Designing a nanobody against MsrB

The target is bacterial peptide methionine sulfoxide reductase MsrB: MKGKDKIIRTEQEWKNILTPEQYTILREKGTERPFTGKYDLFFEPGTYVCAGCGHELFISDSKFNSGCGWPAFDAPVEKSAIEYKKDKGFGMMRVEILCSNCGGHLGHVFNDGPTETGERYCVNSASLNFKEEETKE

The starting nanobody, numbered sequentially along its chain, is: QVQLQESGGGLVQAGGSLRLSCAGSGRSISTYDMAWFRQAPGKEREFVSSIDPSGRYTVYRDSVKGRFTIARDNAANAVYLQMNSLKPEDTAVYYCAAGDYELARAYWGQGTQVTVSS

Folding the sequences together gives this model.
């Protein structure tokens, strides 16, 4: 049985845990610059976890090269790992995605994905840490 | 949508220099992060360099740092890549890209061939 409660921390506790860039993105809903994130063109086998709380969010099998300038996934590990929030911008409705465990801002999801899911989760690298898959010999 | 067209590619001897240009049309590039990518035959497209809208923040792939310089001229609606000390491994089609932060999209040019002979 999964735990029932979200992680609760003060913003000062988050500042002590997170780098300034991570804090800006996860807690202040920032967006990293396109093309430069460490996971944009990164395709190693493994699991992507929330940089704030370590909650599992995506696996490498769902990652694809979207050419969009940010890491892109076609599905999370499970839908319940992600919290979805409607966001209106000029000329387009966007859906914000957040870590369901700590509420950290991850990025946005779009319905223009190229795979069978039809979805494109565009995620800030600074919102993620990568856990390498154990290699068998 | 912005249209991007690269130019300035060609054949050059190792150790030589080339300057690539990327002209924007249809829309201003002044609000976009701009980037250069390259793709050699049989290889994945790879990041080369990027520059923010203000021109103040640049990033370079390690293998080109110190040899390549990215610059932008928003009044000319253009971005440039000065490539010095060229090596055969720099041979590729070079692509210009514009990153649309609001829509999480990128717009790509058609590419320009750079060939560095030994």
């Amino acid at each position: 049985m999964k735990g029932k409660d979200k992680i609760i921390r003060t913003e000062q506790e988050w500042k002590n845990i997170l780098t300034p860039e991570q804090y800006t993105i996860l807690r202040e809903k920032g967006t990293e610059r396109p093309f430069t994130g460490k996971y944009d063109l990164f395709f190693e086998p493994g699991t992507y976890v929330c940089a704030g709380c370590g909650h599992e969010l995506f696996i490498s099998d769902s990652k694809f090269n979207s050419g969009c300038g940010w890491p892109a996934f076609d599905a999370p590990v499970e839908k319940s790992a992600i919290e979805y929030k409607k966001d209106k911008g000029f000329g387009m409705m966007r859906v914000e995605i957040l870590c369901s465990n700590c509420g950290g801002h991850l990025g946005h999801v779009f319905n223009d994905g190229p795979t069978e899911t039809g979805e494109r989760y565009c995620v800030n690298s600074a919102s993620l840490n990568f856990k390498e898959e154990e290699t068998k010999e | 949508q912005v249209q991007l067209q690269e130019s300035g590619g060609g054949l050059v001897q190792a150790g030589g220099s080339l300057r690539l240009s990327c002209a924007g049309s249809g829309r201003s590039i002044s609000t976009y992060d701009m980037a250069w990518f390259r793709q050699a035959p049989g290889k994945e497209r790879e990041f080369v360099s990027s520059i923010d809208p203000s021109g103040r923040y640049t990033v370079y792939r390690d293998s080109v740092k110190g040899r390549f310089t990215i610059a932008r001229d928003n009044a000319a609606n253009a971005v440039y890549l000065q490539m010095n000390s060229l090596k055969p491994e720099d041979t590729a089609v070079y692509y210009c890209a514009a990153g649309d932060y609001e829509l999480a999209r990128a717009y790509w040019g058609q590419g320009t061939q750079v060939t560095v002979s030994s």

All structures here, and all calls on whether a mutation helps or harms binding, are computed rather than measured.

The first design makes the mutation Arg105Thr in the nanobody's CDR3 loop, where the arginine lies close to the target's Arg120. The change is predicted to be beneficial and is carried forward. Thr105 only grazes the target's Cys68 and Trp70, while the binder's Tyr101 picks up a contact with target Arg33. Since threonine adds so little packing itself, the gain probably comes from removing a positive charge that faced another.

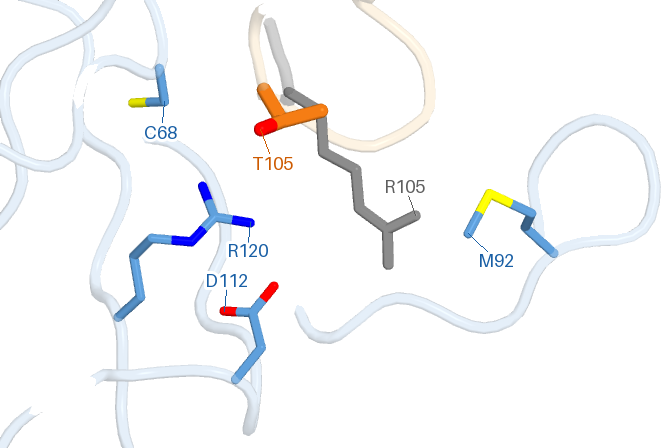
Arg105Thr near target Cys68, Met92, Asp112 and Arg120, with the old side chain in gray, the new one in orange and target residues in blue. These views use one predicted model apiece and draw its polar contacts as dashes; some don't hold up in repeat predictions, and the text doesn't count them.

Next door, Ala104Trp replaces a small side chain that rests against the target's Trp70, Phe110 and Cys122, at a position whose backbone hydrogen-bonds to target Arg120. The result is a predicted gain, and the tryptophan stays. It preserves those interactions, reaches the target's Thr31, Gly107, His108, Val123 and Asn124, and forms a hydrogen bond with His108. Alanine apparently left a partly aromatic pocket underfilled, and the indole ring offers both a broad nonpolar face and a hydrogen-bond donor.

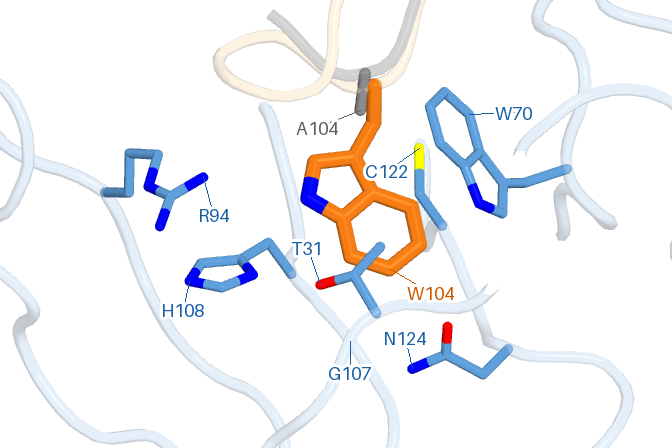
Ala104Trp among target Thr31, Trp70, Gly107, His108, Cys122 and Asn124.

Trp104Asn exchanges that ring, with its contacts around target Trp70 and His108, for a short amide. This is computed to be unfavorable. Asparagine falls back to the contacts alanine made and, although capable of hydrogen bonding, forms no bond to His108. Polarity seems a poor substitute for reach and surface area here.

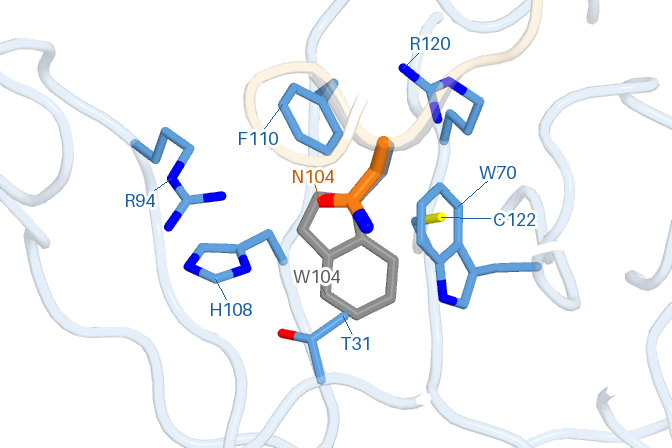
Trp104Asn with target Thr31, Trp70, His108, Phe110, Arg120 and Cys122.

Leu103Met alters a CDR3 residue that, in the best design so far, leans on the target's Met92 and bonds to its Arg120 through the backbone. The mutation is predicted to be neutral, so leucine is retained. Methionine keeps both interactions and also touches target Phe110. The two similarly sized hydrophobic residues appear to serve equally well, and an extra contact need not mean an improvement.

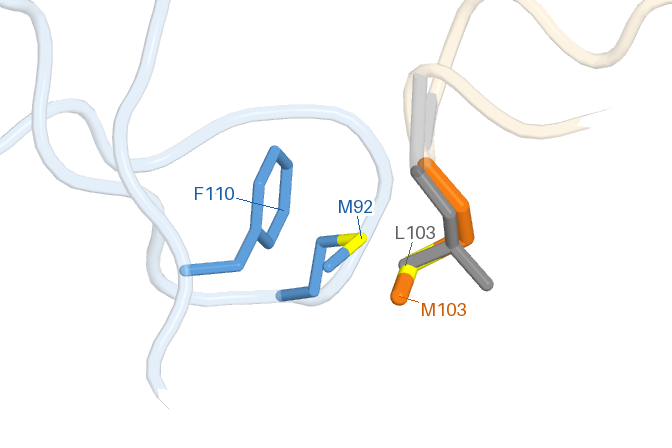
Leu103Met beside target Met92 and Phe110.

At the base of CDR3, Ala98Tyr enlarges a residue that only brushes the target's Phe35. A large loss is predicted. Tyrosine makes no more of Phe35 than alanine did, and the binder's Phe47 and Val59 lose their packing against target Thr36. The ring may crowd its own neighbors and shift how the nanobody sits.

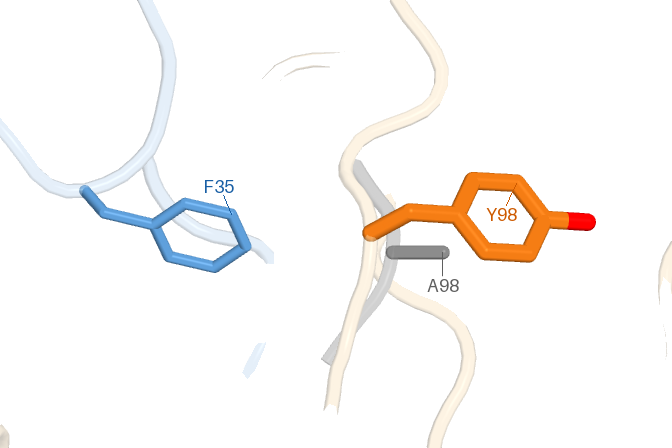
Ala98Tyr next to target Phe35.

The next design combines Ser50Leu+Gly99Asn. Ser50, in CDR2, is in marginal contact with target Thr36, as is Gly99, in CDR3, with target Pro34 and Phe35. Together the mutations are predicted to diminish binding sharply. Leu50 packs against the target's Arg33 and Pro34, Asn99 packs against Pro34 and Phe35 and bonds to the backbone of Cys68, and the binder's Tyr57 reaches Arg33. However, the binder's Phe47 and Val59 come away from Thr36, and its Ala106 from Phe35. The added bulk may displace an existing fit, though neither mutation can be blamed individually.

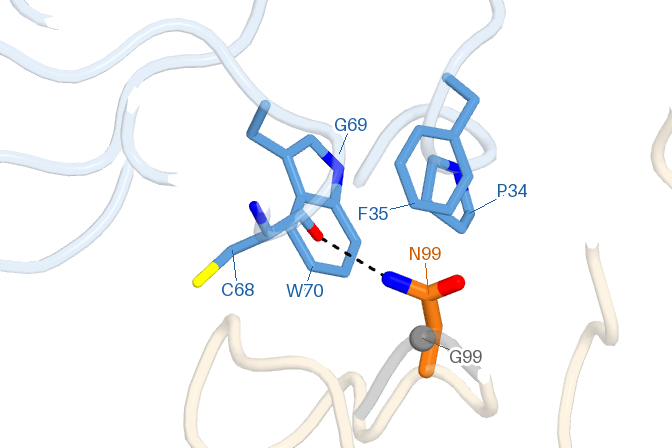
Gly99Asn with target Pro34, Phe35, Cys68, Gly69 and Trp70.

Asp100Leu swaps an acidic CDR3 residue, which scarcely meets the target's Trp70, for a hydrophobic one. It is predicted to be deleterious. Leucine is just as peripheral, so the contacts do not explain the loss.

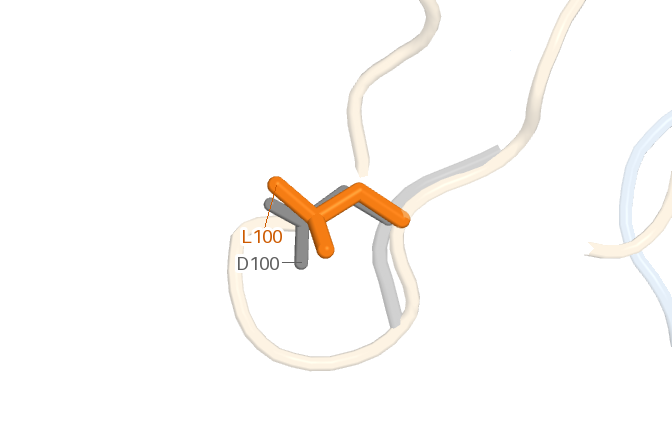
Asp100Leu, with no target residue near enough to be drawn.

Thr105Gly removes a side chain that lightly touches the target's Cys68, Trp70 and Arg120. This is computed to be strongly unfavorable. Glycine still grazes Cys68 and Trp70, and little visible packing is lost. Threonine's branched side chain restricts the backbone, whereas glycine frees it, so the loop that presents Trp104 may become looser. Shedding arginine's charge does not seem to be all this position needs.

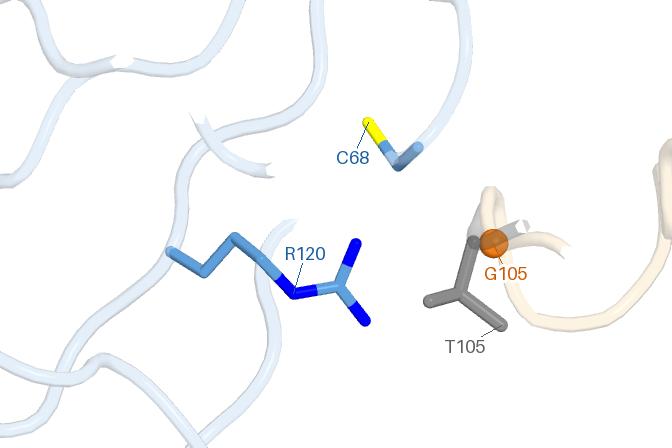
Thr105Gly near target Cys68 and Arg120.

Tyr57Arg+Tyr101Thr replaces two of the binder's tyrosines. Tyr57, in CDR2, has no stable contact with the target, while Tyr101, in CDR3, lies against its Thr31, Arg33, Pro34 and Trp70. The pair is predicted to boost binding, and both mutations join the best design so far. Arg57 packs against target Arg33 despite their like charges, and Thr101 keeps only the Trp70 contact. Arginines can stack their flat ends, particularly with an acid nearby, such as the binder's Asp33. Still, the contacts give no clear explanation, and the credit cannot be divided between the mutations.

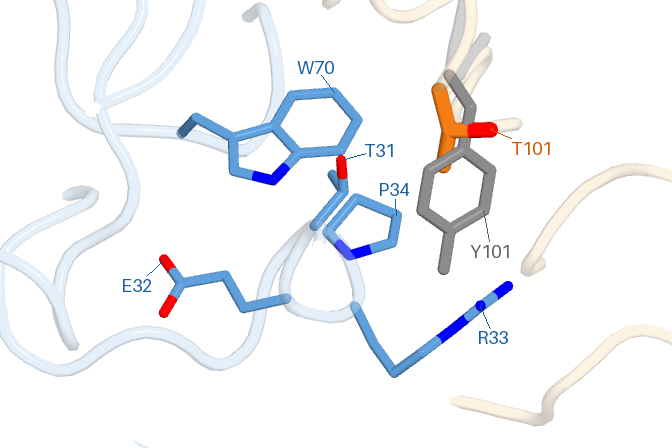
Tyr101Thr with target Thr31, Glu32, Arg33, Pro34 and Trp70.

Ala98Met+Trp104Phe changes both the alanine at the edge of target Phe35 and the tryptophan in the pocket by target His108. The outcome is a large predicted loss. Met98 gains no packing. Phe104 retains much of the pocket but gives up Gly107, Val123, Asn124 and the hydrogen bond to His108, as its smaller ring has no donor. Crowding at 98 and poorer filling at 104 could each contribute.

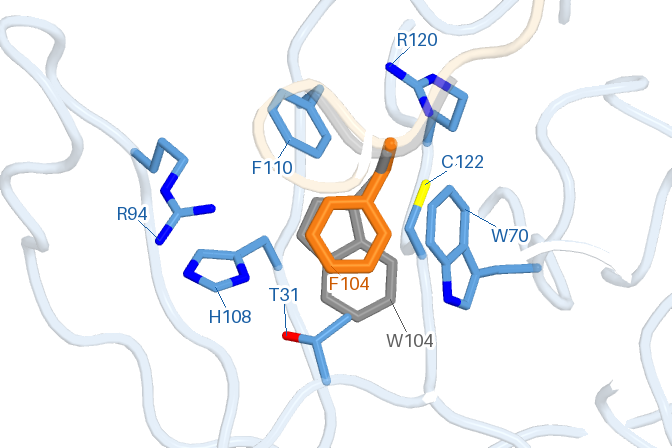
Trp104Phe among target Thr31, Trp70, His108, Phe110, Arg120 and Cys122.

Trp104Pro acts on a residue that fills the pocket with its side chain and holds target Arg120 with its backbone. It is predicted to be highly deleterious. Proline packs only against the target's Trp70 and Phe110, and the backbone bonds to Arg120 vanish from both this position and the binder's Leu103. New contacts, from binder Asp33 to target Phe35 and binder Thr101 to target Pro34, do not compensate. Besides vacating the pocket, the rigid proline probably bends the loop away from Arg120.

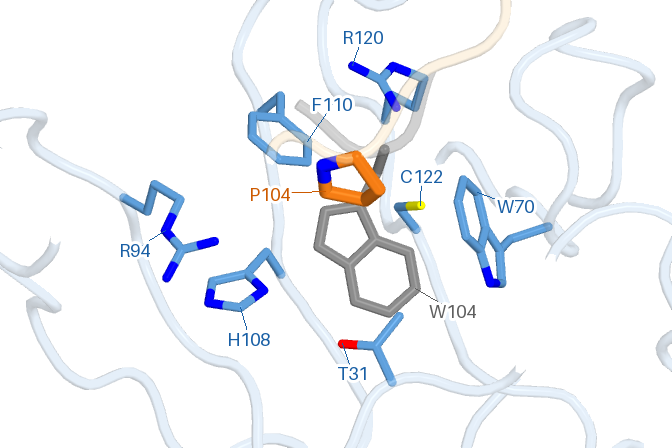
Trp104Pro with target Thr31, Trp70, His108, Phe110, Arg120 and Cys122.

Ala98Leu places a branched hydrophobic residue where alanine skims the target's Phe35. The model predicts a loss, though a milder one than for tyrosine. Leucine, too, makes only glancing contact. Every larger residue tried here adds volume without adding interface, which suggests that there is little room to spare.

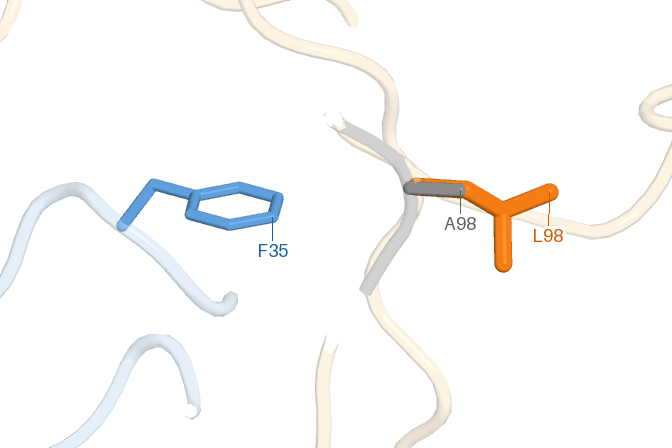
Ala98Leu beside target Phe35.

Trp104Leu+Thr105Arg replaces the pocket-filling tryptophan and the threonine that sits lightly by the target's Cys68, Trp70 and Arg120. The combination is computed to be unfavorable. Leu104 packs against target Trp70, His108, Phe110 and Cys122, but lacks the wider reach of tryptophan and its bond to His108. Arg105 makes the same faint contacts as threonine while returning a positive charge to the vicinity of Arg120. Earlier designs suggest that both changes could be costly.

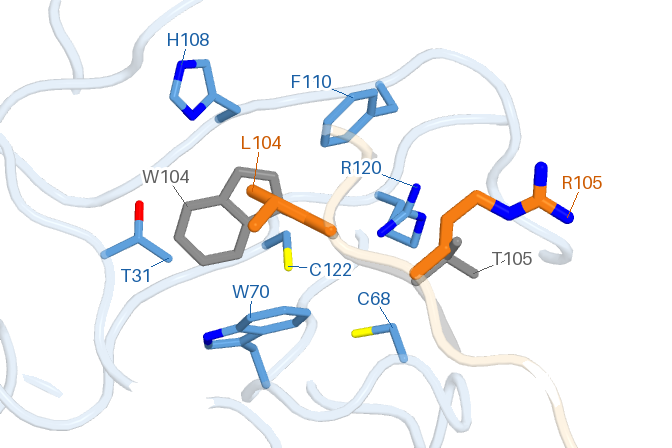
Trp104Leu+Thr105Arg with target Thr31, Cys68, Trp70, His108, Phe110, Arg120 and Cys122.

Asp100Thr puts a small, uncharged polar residue in place of the aspartate on the fringe of target Trp70. It is predicted to diminish binding greatly. Thr100 remains barely in contact, and the neighboring Thr101 even gains packing against target Thr31. The contacts again offer no explanation. Because leucine and threonine both remove the carboxylate, aspartate may help shape the loop or complement this arginine-bearing surface from a distance.

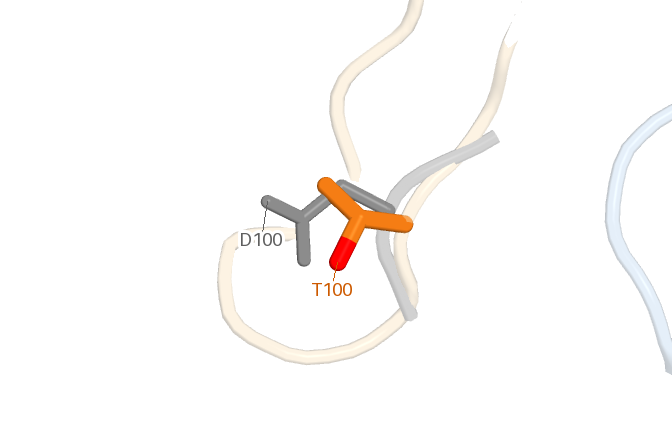
Asp100Thr, with no target residue close enough to appear.

In CDR1, Asp33Ser changes a binder residue that forms a salt bridge with the target's Arg33 and packs against its Pro34. A large predicted loss follows. Serine keeps the Pro34 contact, and the binder's Glu102 now touches target Met92, but the salt bridge is gone. That pairing is probably an anchor, and it may also make the nearby binder Arg57 tolerable.

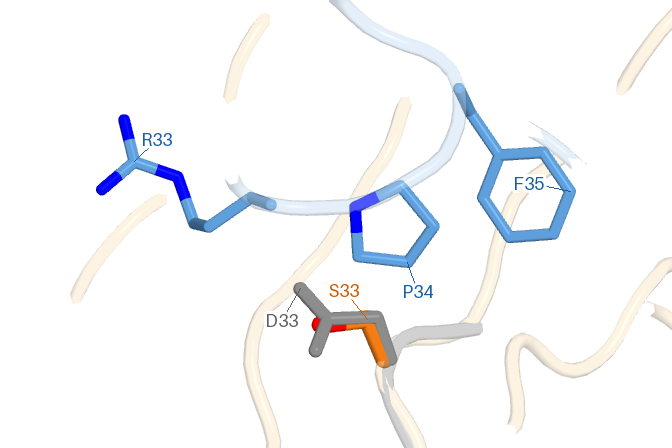
Asp33Ser with target Arg33, Pro34 and Phe35.

The best design overall carries Tyr57Arg+Tyr101Thr+Ala104Trp+Arg105Thr. It is predicted to bind far better than the starting nanobody, and its interface is modelled with confidence.

Its sequence is: QVQLQESGGGLVQAGGSLRLSCAGSGRSISTYDMAWFRQAPGKEREFVSSIDPSGRRTVYRDSVKGRFTIARDNAANAVYLQMNSLKPEDTAVYYCAAGDTELWTAYWGQGTQVTVSS

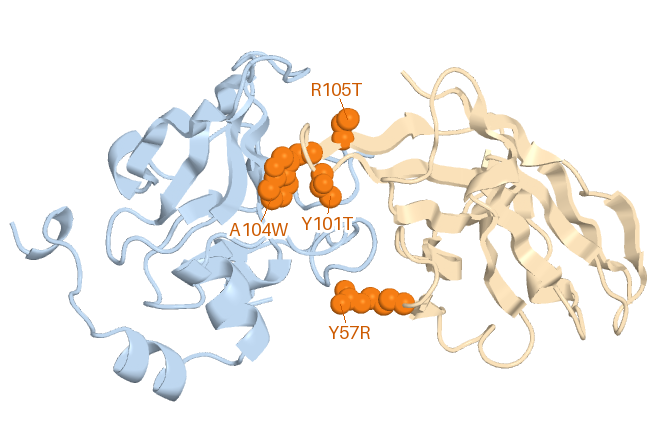
The whole final complex, with the target in pale blue, the binder in pale orange and side chains that differ from the start as orange spheres.

Against MsrB, the predictions favor a large aromatic hydrogen-bond donor at binder position 104, with tryptophan filling the pocket around target Trp70, His108, Phe110 and Cys122. The backbone at 103 and 104 should stay able to bond to target Arg120, and either leucine or methionine suits 103. They also favor an acid at binder position 33 facing target Arg33, aspartate at 100, a small alanine at 98 and an uncharged threonine at 105. Arg57 and Thr101 are supported only as a pair. The binder's Ala35, Phe37, Phe47, Ala97 and Ala106 form a hydrophobic seat for target Phe35 that looks worth preserving, although they were not varied.

The predictions weigh against smaller residues or proline at 104, arginine or glycine at 105, removal of either aspartate, and added bulk at 98 or at 50 and 99 together. New contacts are a poor bargain when they come at the expense of the fit around the target's Phe35 and Thr36.